A minibinder for the YlxR domain-containing protein of Naumannella

The starting design is an 82-residue minibinder that lays its third and fourth helices against a YlxR domain-containing protein from Naumannella. Every structure here is computed, and every verdict on binding is a prediction from a modelled interface, not a measurement.

Target sequence: MSEGPAPTRTCVGCRRRAPQAELCRLAVGAGGAIAIGRTLPGRGAWLHPDPGCLDLARRRRALPRALRVPADGLRVDWGALAARLERPDATVLGPAD

Starting design: MSFEQFKQRVRQFLRQRAIRKFGKSPQEAQRIADLAFRGMRDEHLRGNYRFMRREGPERYFRMSKIRFNQQIRRAIRRLRRQ

Predicted starting complex, target first:
């Protein structure tokens, strides 16, 4: 394969590598709030669109570590993230917008 | 439901999704579901089980559609290599 494989990332929930296209990108937005989006600036954390991976990331406090921010400075609405998995749109897994 | 019952429900859901969304025959769908399920690690399945127990099976399966699609597509690709 001359053009190389598609980019892979490690899911912060299950810790397995996966093609980037299969993962959600989470990044820190204003006020330390977690946002989903492939075009968001800054360091990203990658997560399968999977309730199990979301639960593992929450239980293991994986987001502060992956995003390299203090836990007390990160605002995560786990309910809102879960709701995005229930009603995914192009910004969750589609091309960057 | 027990963890073993949960795993059977996941296999059944994968099979039905292969039929309804991917247009596979029941026989093809069974092979796809079996292969997709074999790719799921026990630790990950237990995490999903915990979520399902806390939030209920309807919400769990609704939330898992995108991930199941990914797993089904991967299984289809693997079966085509043979």
């Amino acid at each position: 394969m001359s053009e190389g494989p598609a980019p892979t990332r490690t899911c912060v929930g299950c810790r397995r590598r996966a093609p980037q296209a299969e993962l959600c990108r989470l990044a820190v937005g204003a006020g330390g709030a977690i946002a989903i989006g492939r075009t968001l600036p800054g360091r990203g954390a990658w997560l399968h669109p999977d309730p199990g991976c979301l639960d593992l990331a929450r239980r293991r406090r994986a987001l502060p570590r992956a995003l390299r921010v203090p836990a007390d400075g990160l605002r995560v609405d786990w309910g809102a993230l879960a709701a995005r998995l229930e009603r995914p749109d192009a910004t969750v897994l589609g091309p960057a917008d | 439901m027990s963890f073993e019952q949960f795993k059977q429900r996941v296999r059944q859901f994968l099979r039905q999704r292969a039929i309804r969304k991917f247009g596979k025959s029941p026989q093809e769908a069974q092979r796809i579901a079996d292969l997709a399920f074999r790719g799921m690690r026990d630790e990950h399945l237990r995490g999903n089980y915990r979520f399902m127990r806390r939030e209920g099976p309807e919400r769990y399966f609704r939330m898992s559609k995108i991930r199941f699609n990914q797993q089904i597509r991967r299984a289809i690709r693997r079966l085509r290599r043979q």

The binder's third helix follows the target from D50 to R60, with binder F51 resting on target P51. In the fourth helix, M63 lies among target P51, A82, L85 and E86, R67 reaches target H48 and D50, and Q70 meets target E22. Each mutant is compared with the working design, the best so far, which is initially the starting sequence.

If Y60R and R74F go ahead, the working design is predicted to remain by far the better binder. Y60 packs against target P51, and R74 forms a salt bridge with target E22. The mutant puts a charge in place of the ring and a ring in place of the charge. It has no reliable modelled placement, and either substitution could be responsible.

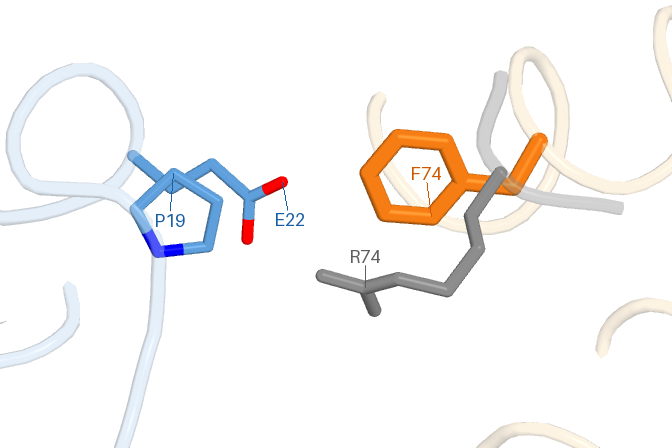
R74F near target P19 and E22, with the old side chain in gray, the new one in orange and target residues in blue. Throughout, dashed lines are the polar contacts of just the one model drawn; the discussion ignores those that don't recur across predictions.

In silico, the affinity of the R59Y, R62K and S64L mutant falls far below that of the working design. Binder R59 and R62 both pair with target E86, while S64 only grazes target P51. The mutant cannot be positioned with confidence. Weaker pairing with the glutamate is a possible cause, as is crowding by the leucine.

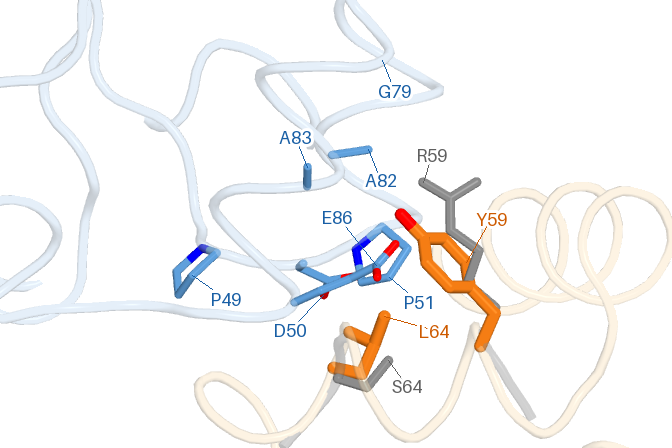
R59Y and S64L near target P51, A82 and E86, with the mutant laid onto the earlier design's pose.

Introduced together, N48H, F51M and R67M are a large predicted setback for binding. Binder position 48 trades a hydrogen bond to the backbone of target G52 for one to target D50, and M51 still covers target P51. M67 touches target D50 but loses the arginine's salt bridge to it and its packing on target H48. That loss may matter, although the substitutions cannot be separated.

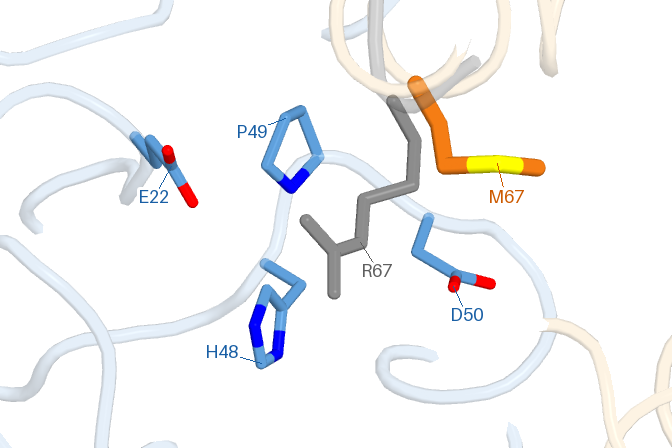
R67M beside target H48, P49 and D50.

With E43S, R54Q and R74Y in place, the mutant is expected to match the working design. The salt bridges from E43 to target R60 and from R74 to target E22 disappear, as does the like-charge approach of R54 to target R58. None of the new side chains keeps a steady contact. These bridges seem dispensable, unless relief of repulsion offsets them, which casts suspicion on Y60R in the first mutant.

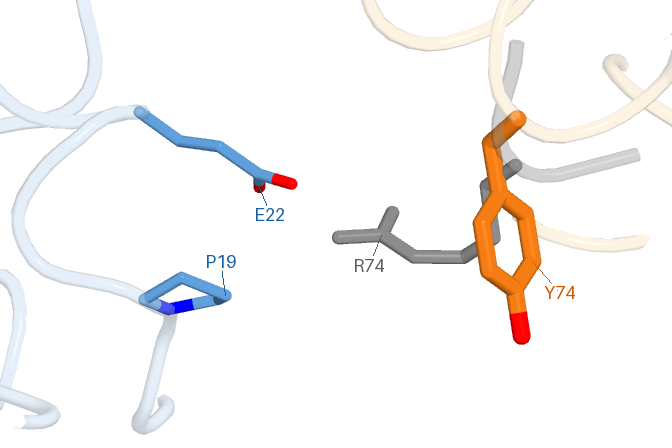
R74Y near target P19 and E22.

The computed affinity of the R41K, R54N and Y60Q mutant is on par with the working design. K41 stays against target R16 and adds a hydrogen bond to the backbone of target C14. N54 makes no lasting contact, and Q60 only brushes target P51, while binder N48 and S64 gain hydrogen bonds to target D50. Gains and losses may cancel, but the tyrosine ring is evidently not essential here.

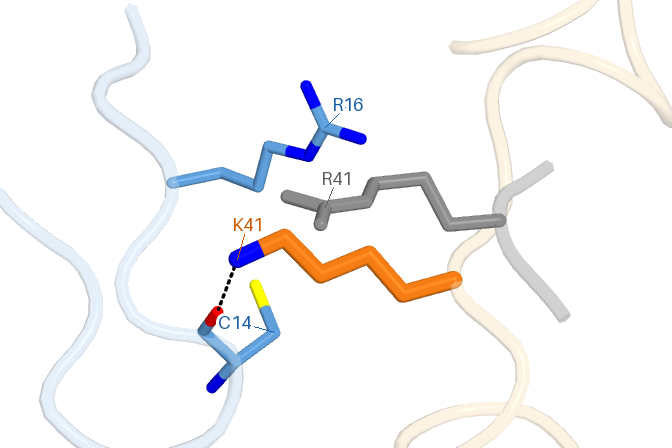
R41K beside target C14 and R16.

On its own, E43Y is predicted to be a neutral change. The tyrosine gives up the salt bridge with target R60 and packs on target R16, which binder R41 no longer does. Like serine before it, it suggests that an uncharged residue is acceptable here. None of the substitutions so far is carried forward.

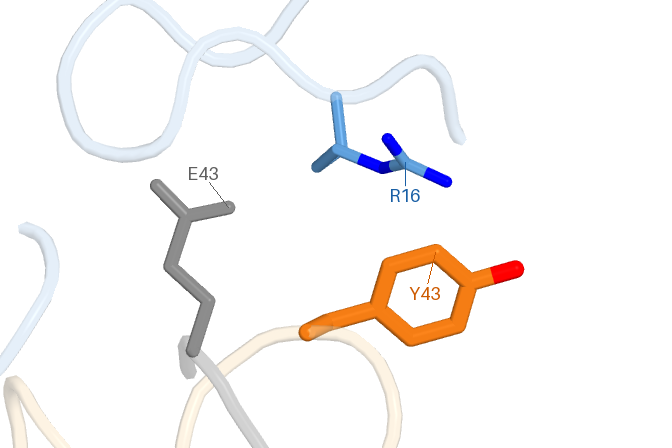
E43Y beside target R16, with the old binder laid onto the new pose.

If I66H is made, the working design stays the better binder in the model. I66 packs among target P49, P88 and L93, and histidine keeps the latter two but loses P49. A flat, polar ring probably suits this nonpolar patch less well than a branched hydrocarbon does.

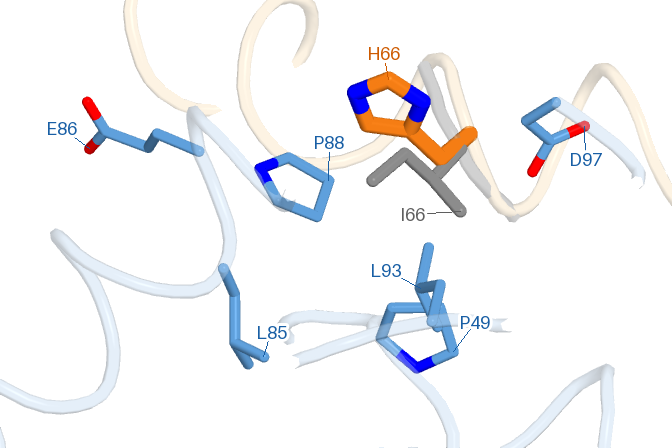
I66H among target P49, P88 and L93.

In silico, the R62K and Q70M mutant declines steeply in affinity. R62 pairs with target E86, and Q70 packs on target E22 while hydrogen bonding to its backbone. No dependable complex emerges for the mutant. Lysine keeps the charge but not arginine's broad hydrogen-bonding head, and methionine lacks glutamine's amide, so both may contribute.

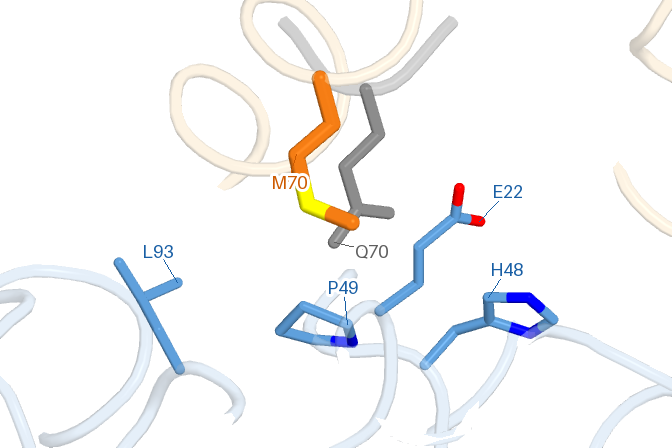
Q70M near target E22, H48 and P49.

Introduced alone, Q70Y is a major setback for predicted binding. The model finds no convincing fit, so the tyrosine's contacts are unknown. A backbone partner such as that of target E22 has little freedom to move, and a bulky, rigid ring is unlikely to reproduce the glutamine's hydrogen bond to it.

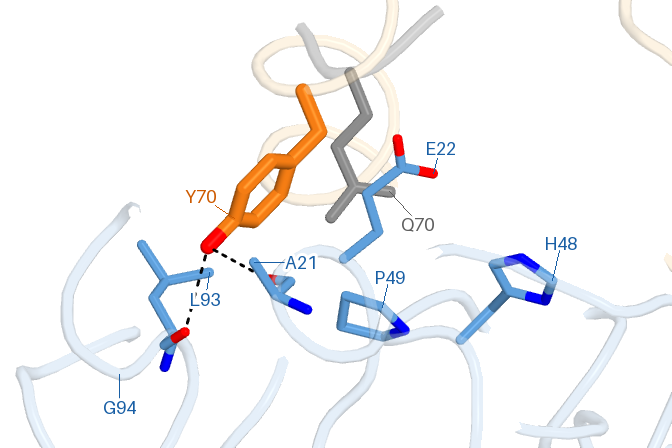
Q70Y near target E22, H48 and P49.

Should M63L and Q70M go ahead, the working design is expected to remain the stronger binder. L63 keeps the methionine's neighbours, target P51, A82, L85 and E86. M70 packs on target E22 and P49 but loses the backbone hydrogen bond, which is the likelier cost. This decline is milder than when Q70M accompanies R62K, hinting that the lysine does harm of its own.

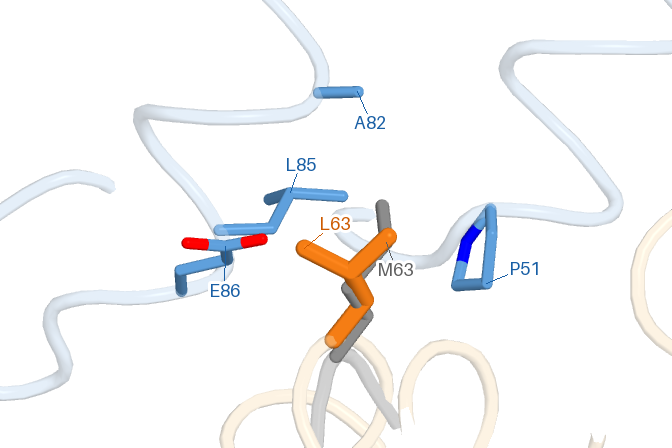
M63L among target P51, A82, L85 and E86.

The modelled affinity of the R67K mutant drops far below that of the working design. R67 lies across target H48 and D50 and forms a salt bridge with the aspartate, whereas the lysine mutant settles into no trustworthy position. Since the charge is conserved, the site appears to need arginine's reach and flat guanidinium group.

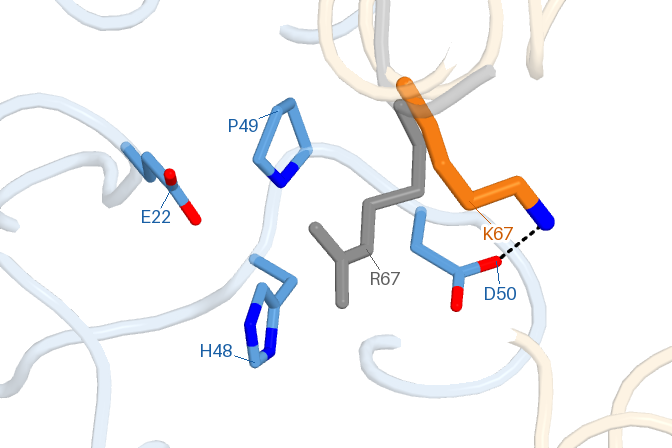
R67K beside target H48, P49 and D50.

In combination, R50E, R62E and Q70N are computed to be a severe setback. R50 and R62 pair with target D55 and E86, respectively, so the reversals would set acid against acid. Asparagine keeps the amide of Q70 on a shorter stem, perhaps too short to reach the backbone of target E22. The mutant's placement is uncertain, and no single cause can be assigned.

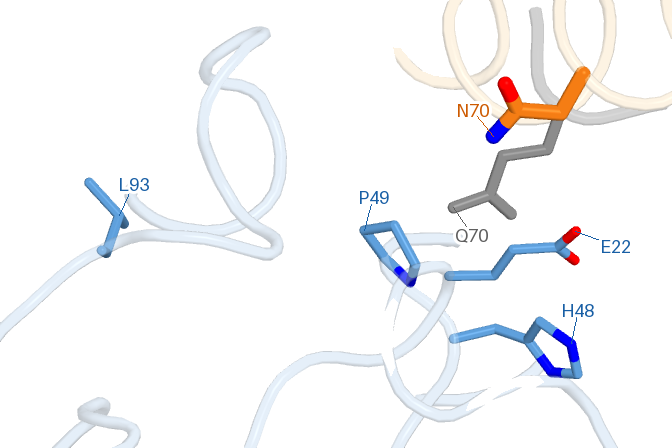
Q70N near target E22, H48 and P49.

If S64I, R67Q and R77F are made, the working design is predicted to bind far better than the mutant. S64 and R77 have only glancing contact with target P51 and E22, respectively, whereas R67 is firmly engaged with target H48 and D50. The mutant's arrangement is unresolved. Loss of R67 is the leading suspect, given the lysine result, though added bulk could contribute. The starting sequence is still the working design.

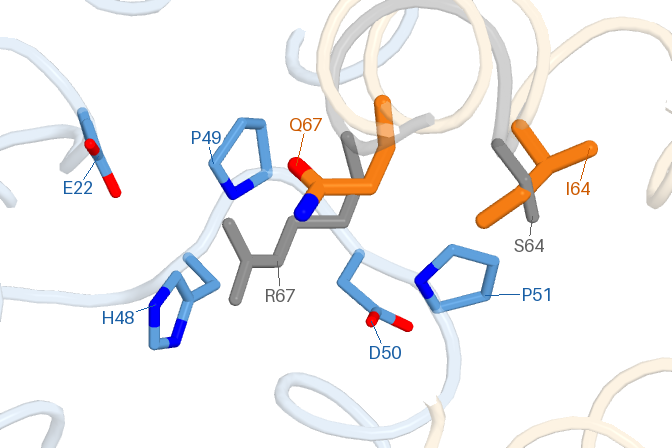
R67Q and S64I near target H48, D50 and P51.

In silico, the H44Q and R78L mutant gains affinity over the working design. H44 hydrogen bonds to target D50 and packs on target G52 and C53, while Q44 lies against target C14 instead. Binder position 78 has no steady contact before or after. The flexible glutamine may fit more easily, or leucine may stabilize the helix, but the contacts do not settle the matter. Both substitutions are carried forward.

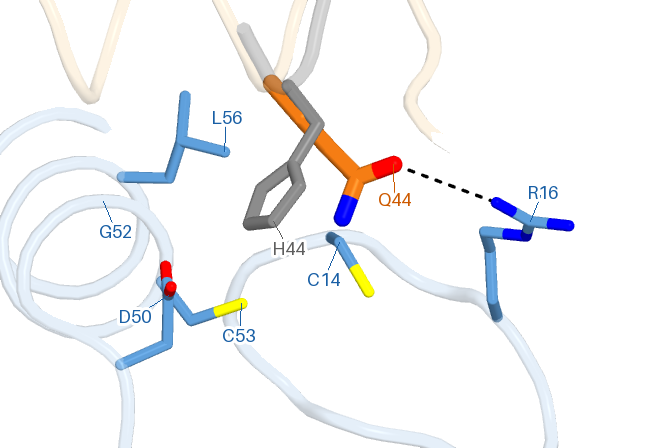
H44Q near target C14, D50, G52 and C53.

Introduced into this new working design, R41H, M63F and Q71L are a predicted improvement. H41 keeps the packing on target R16 without arginine's like-charge opposition. F63 leaves target P51 and L85 and lies over target A82, A83 and E86, where the small alanines plausibly make room for a ring. L71 has no steady contact, just as Q71 had none. Binder Q44 gains packing on target C53, and binder R59 loses its bridge to target E86. The credit cannot be divided, and the whole set is kept.

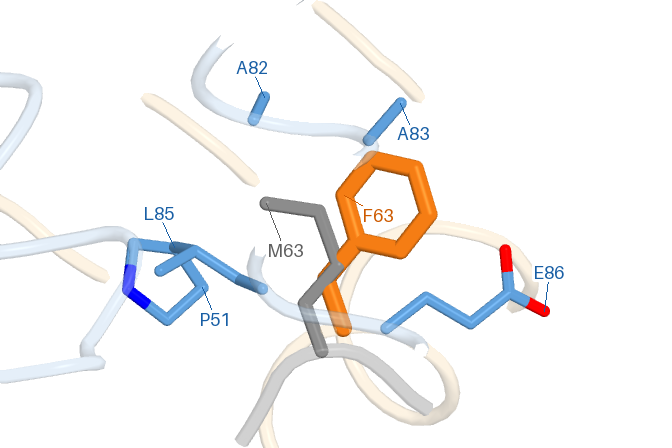
M63F among target P51, A82, A83 and E86.

If N48A goes ahead, the working design is predicted to be outperformed. At this stage N48 hydrogen bonds to target D50 and the backbone of target G52, whereas alanine only skims G52. Meanwhile binder R67 gains packing on target P49. The asparagine's bonds may not repay the cost of shedding water, and a small, helix-favoring residue may let the surfaces settle together. N48A joins the working design.

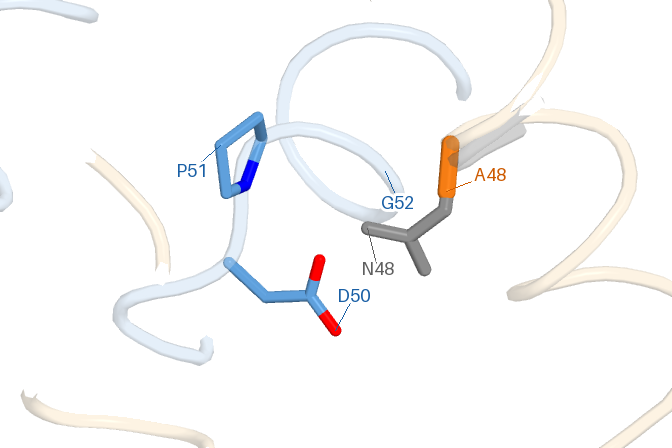
N48A beside target D50, P51 and G52.

The computed affinity of the F51I and F63A mutant declines sharply against the working design. Binder F51 spans target P51 and A82, and isoleucine keeps the proline but trades A82 for target D55. A63 touches target P51 and E86 but leaves A82 and A83. Removing both rings probably underfills the nonpolar centre of the interface, although their shares are unknown. Neither substitution is kept.

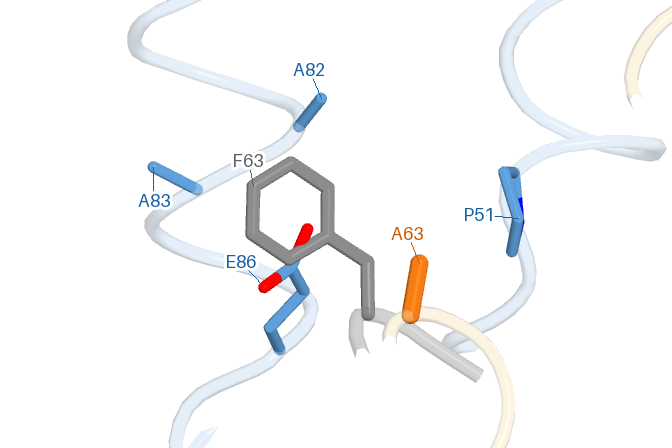
F63A near target P51, A82, A83 and E86.

Added to the working design, Q70R and R73I are a setback for modelled binding. R70 still packs on target E22 but loses the backbone hydrogen bond and the contact with target P49, and it forms no salt bridge with the glutamate. Binder position 73 has no steady contact in either form. As with the other replacements of Q70, loss of the well-placed amide is the likely cause, and the pair is set aside.

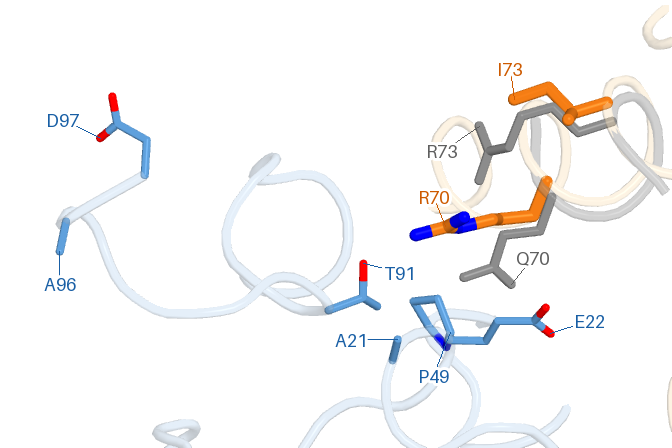
Q70R and R73I near target E22, P49 and T91.

With E43R in place, the mutant is expected to bind less well than the working design. The arginine packs on target C14 and L56, but it turns a salt bridge with target R60 into a meeting of like charges. Serine and tyrosine were tolerated here in the starting design, so repulsion is a likelier explanation than the missing bridge. E43 stays.

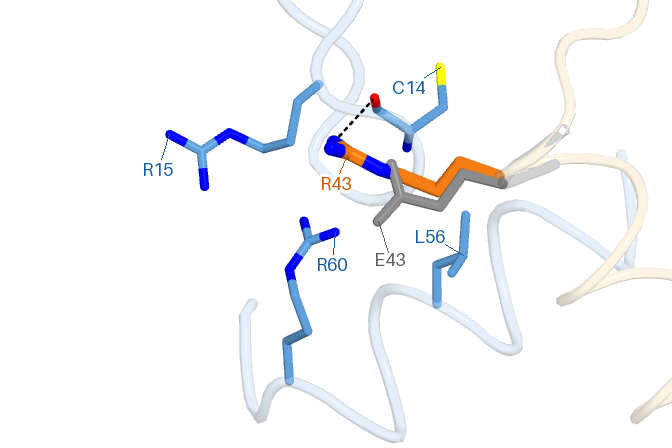
E43R near target C14, L56 and R60.

The best design overall carries R41H, H44Q, N48A, M63F, Q71L and R78L. It is predicted to bind far better than the starting design, and its interface is modelled with confidence.

Final design: MSFEQFKQRVRQFLRQRAIRKFGKSPQEAQRIADLAFRGMHDEQLRGAYRFMRREGPERYFRFSKIRFNQLIRRAIRLLRRQ

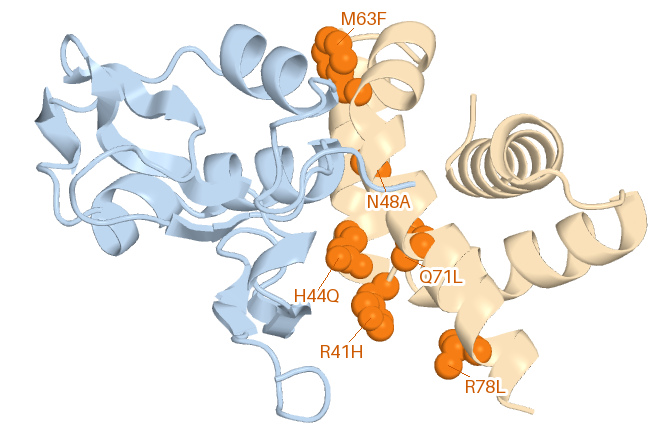
The whole final complex, with the target in pale blue, the binder in pale orange and the side chains that differ from the start as orange spheres.

The predictions favor a nonpolar centre flanked by precisely shaped polar residues. The clearest preferences are in the binder's fourth helix: arginine at 67 across target H48, P49 and D50, glutamine at 70 for the backbone of target E22, and isoleucine rather than histidine at 66, beside target P49. Phenylalanines at binder positions 51 and 63 cover target P51, A82 and A83, and arginines at 50 and 62 meet target D55 and E86, though the evidence for these comes from combined substitutions.

Alanine is favored over asparagine at binder position 48, opposite target G52. Glutamine at 44 and histidine at 41 belong to improved mutants without being tested alone, and positions 54 and 74 appear permissive. The predictions argue against replacing R67 or Q70, even conservatively, against shrinking both central rings, and against like charges across the interface, particularly an arginine at binder position 43 facing target R60.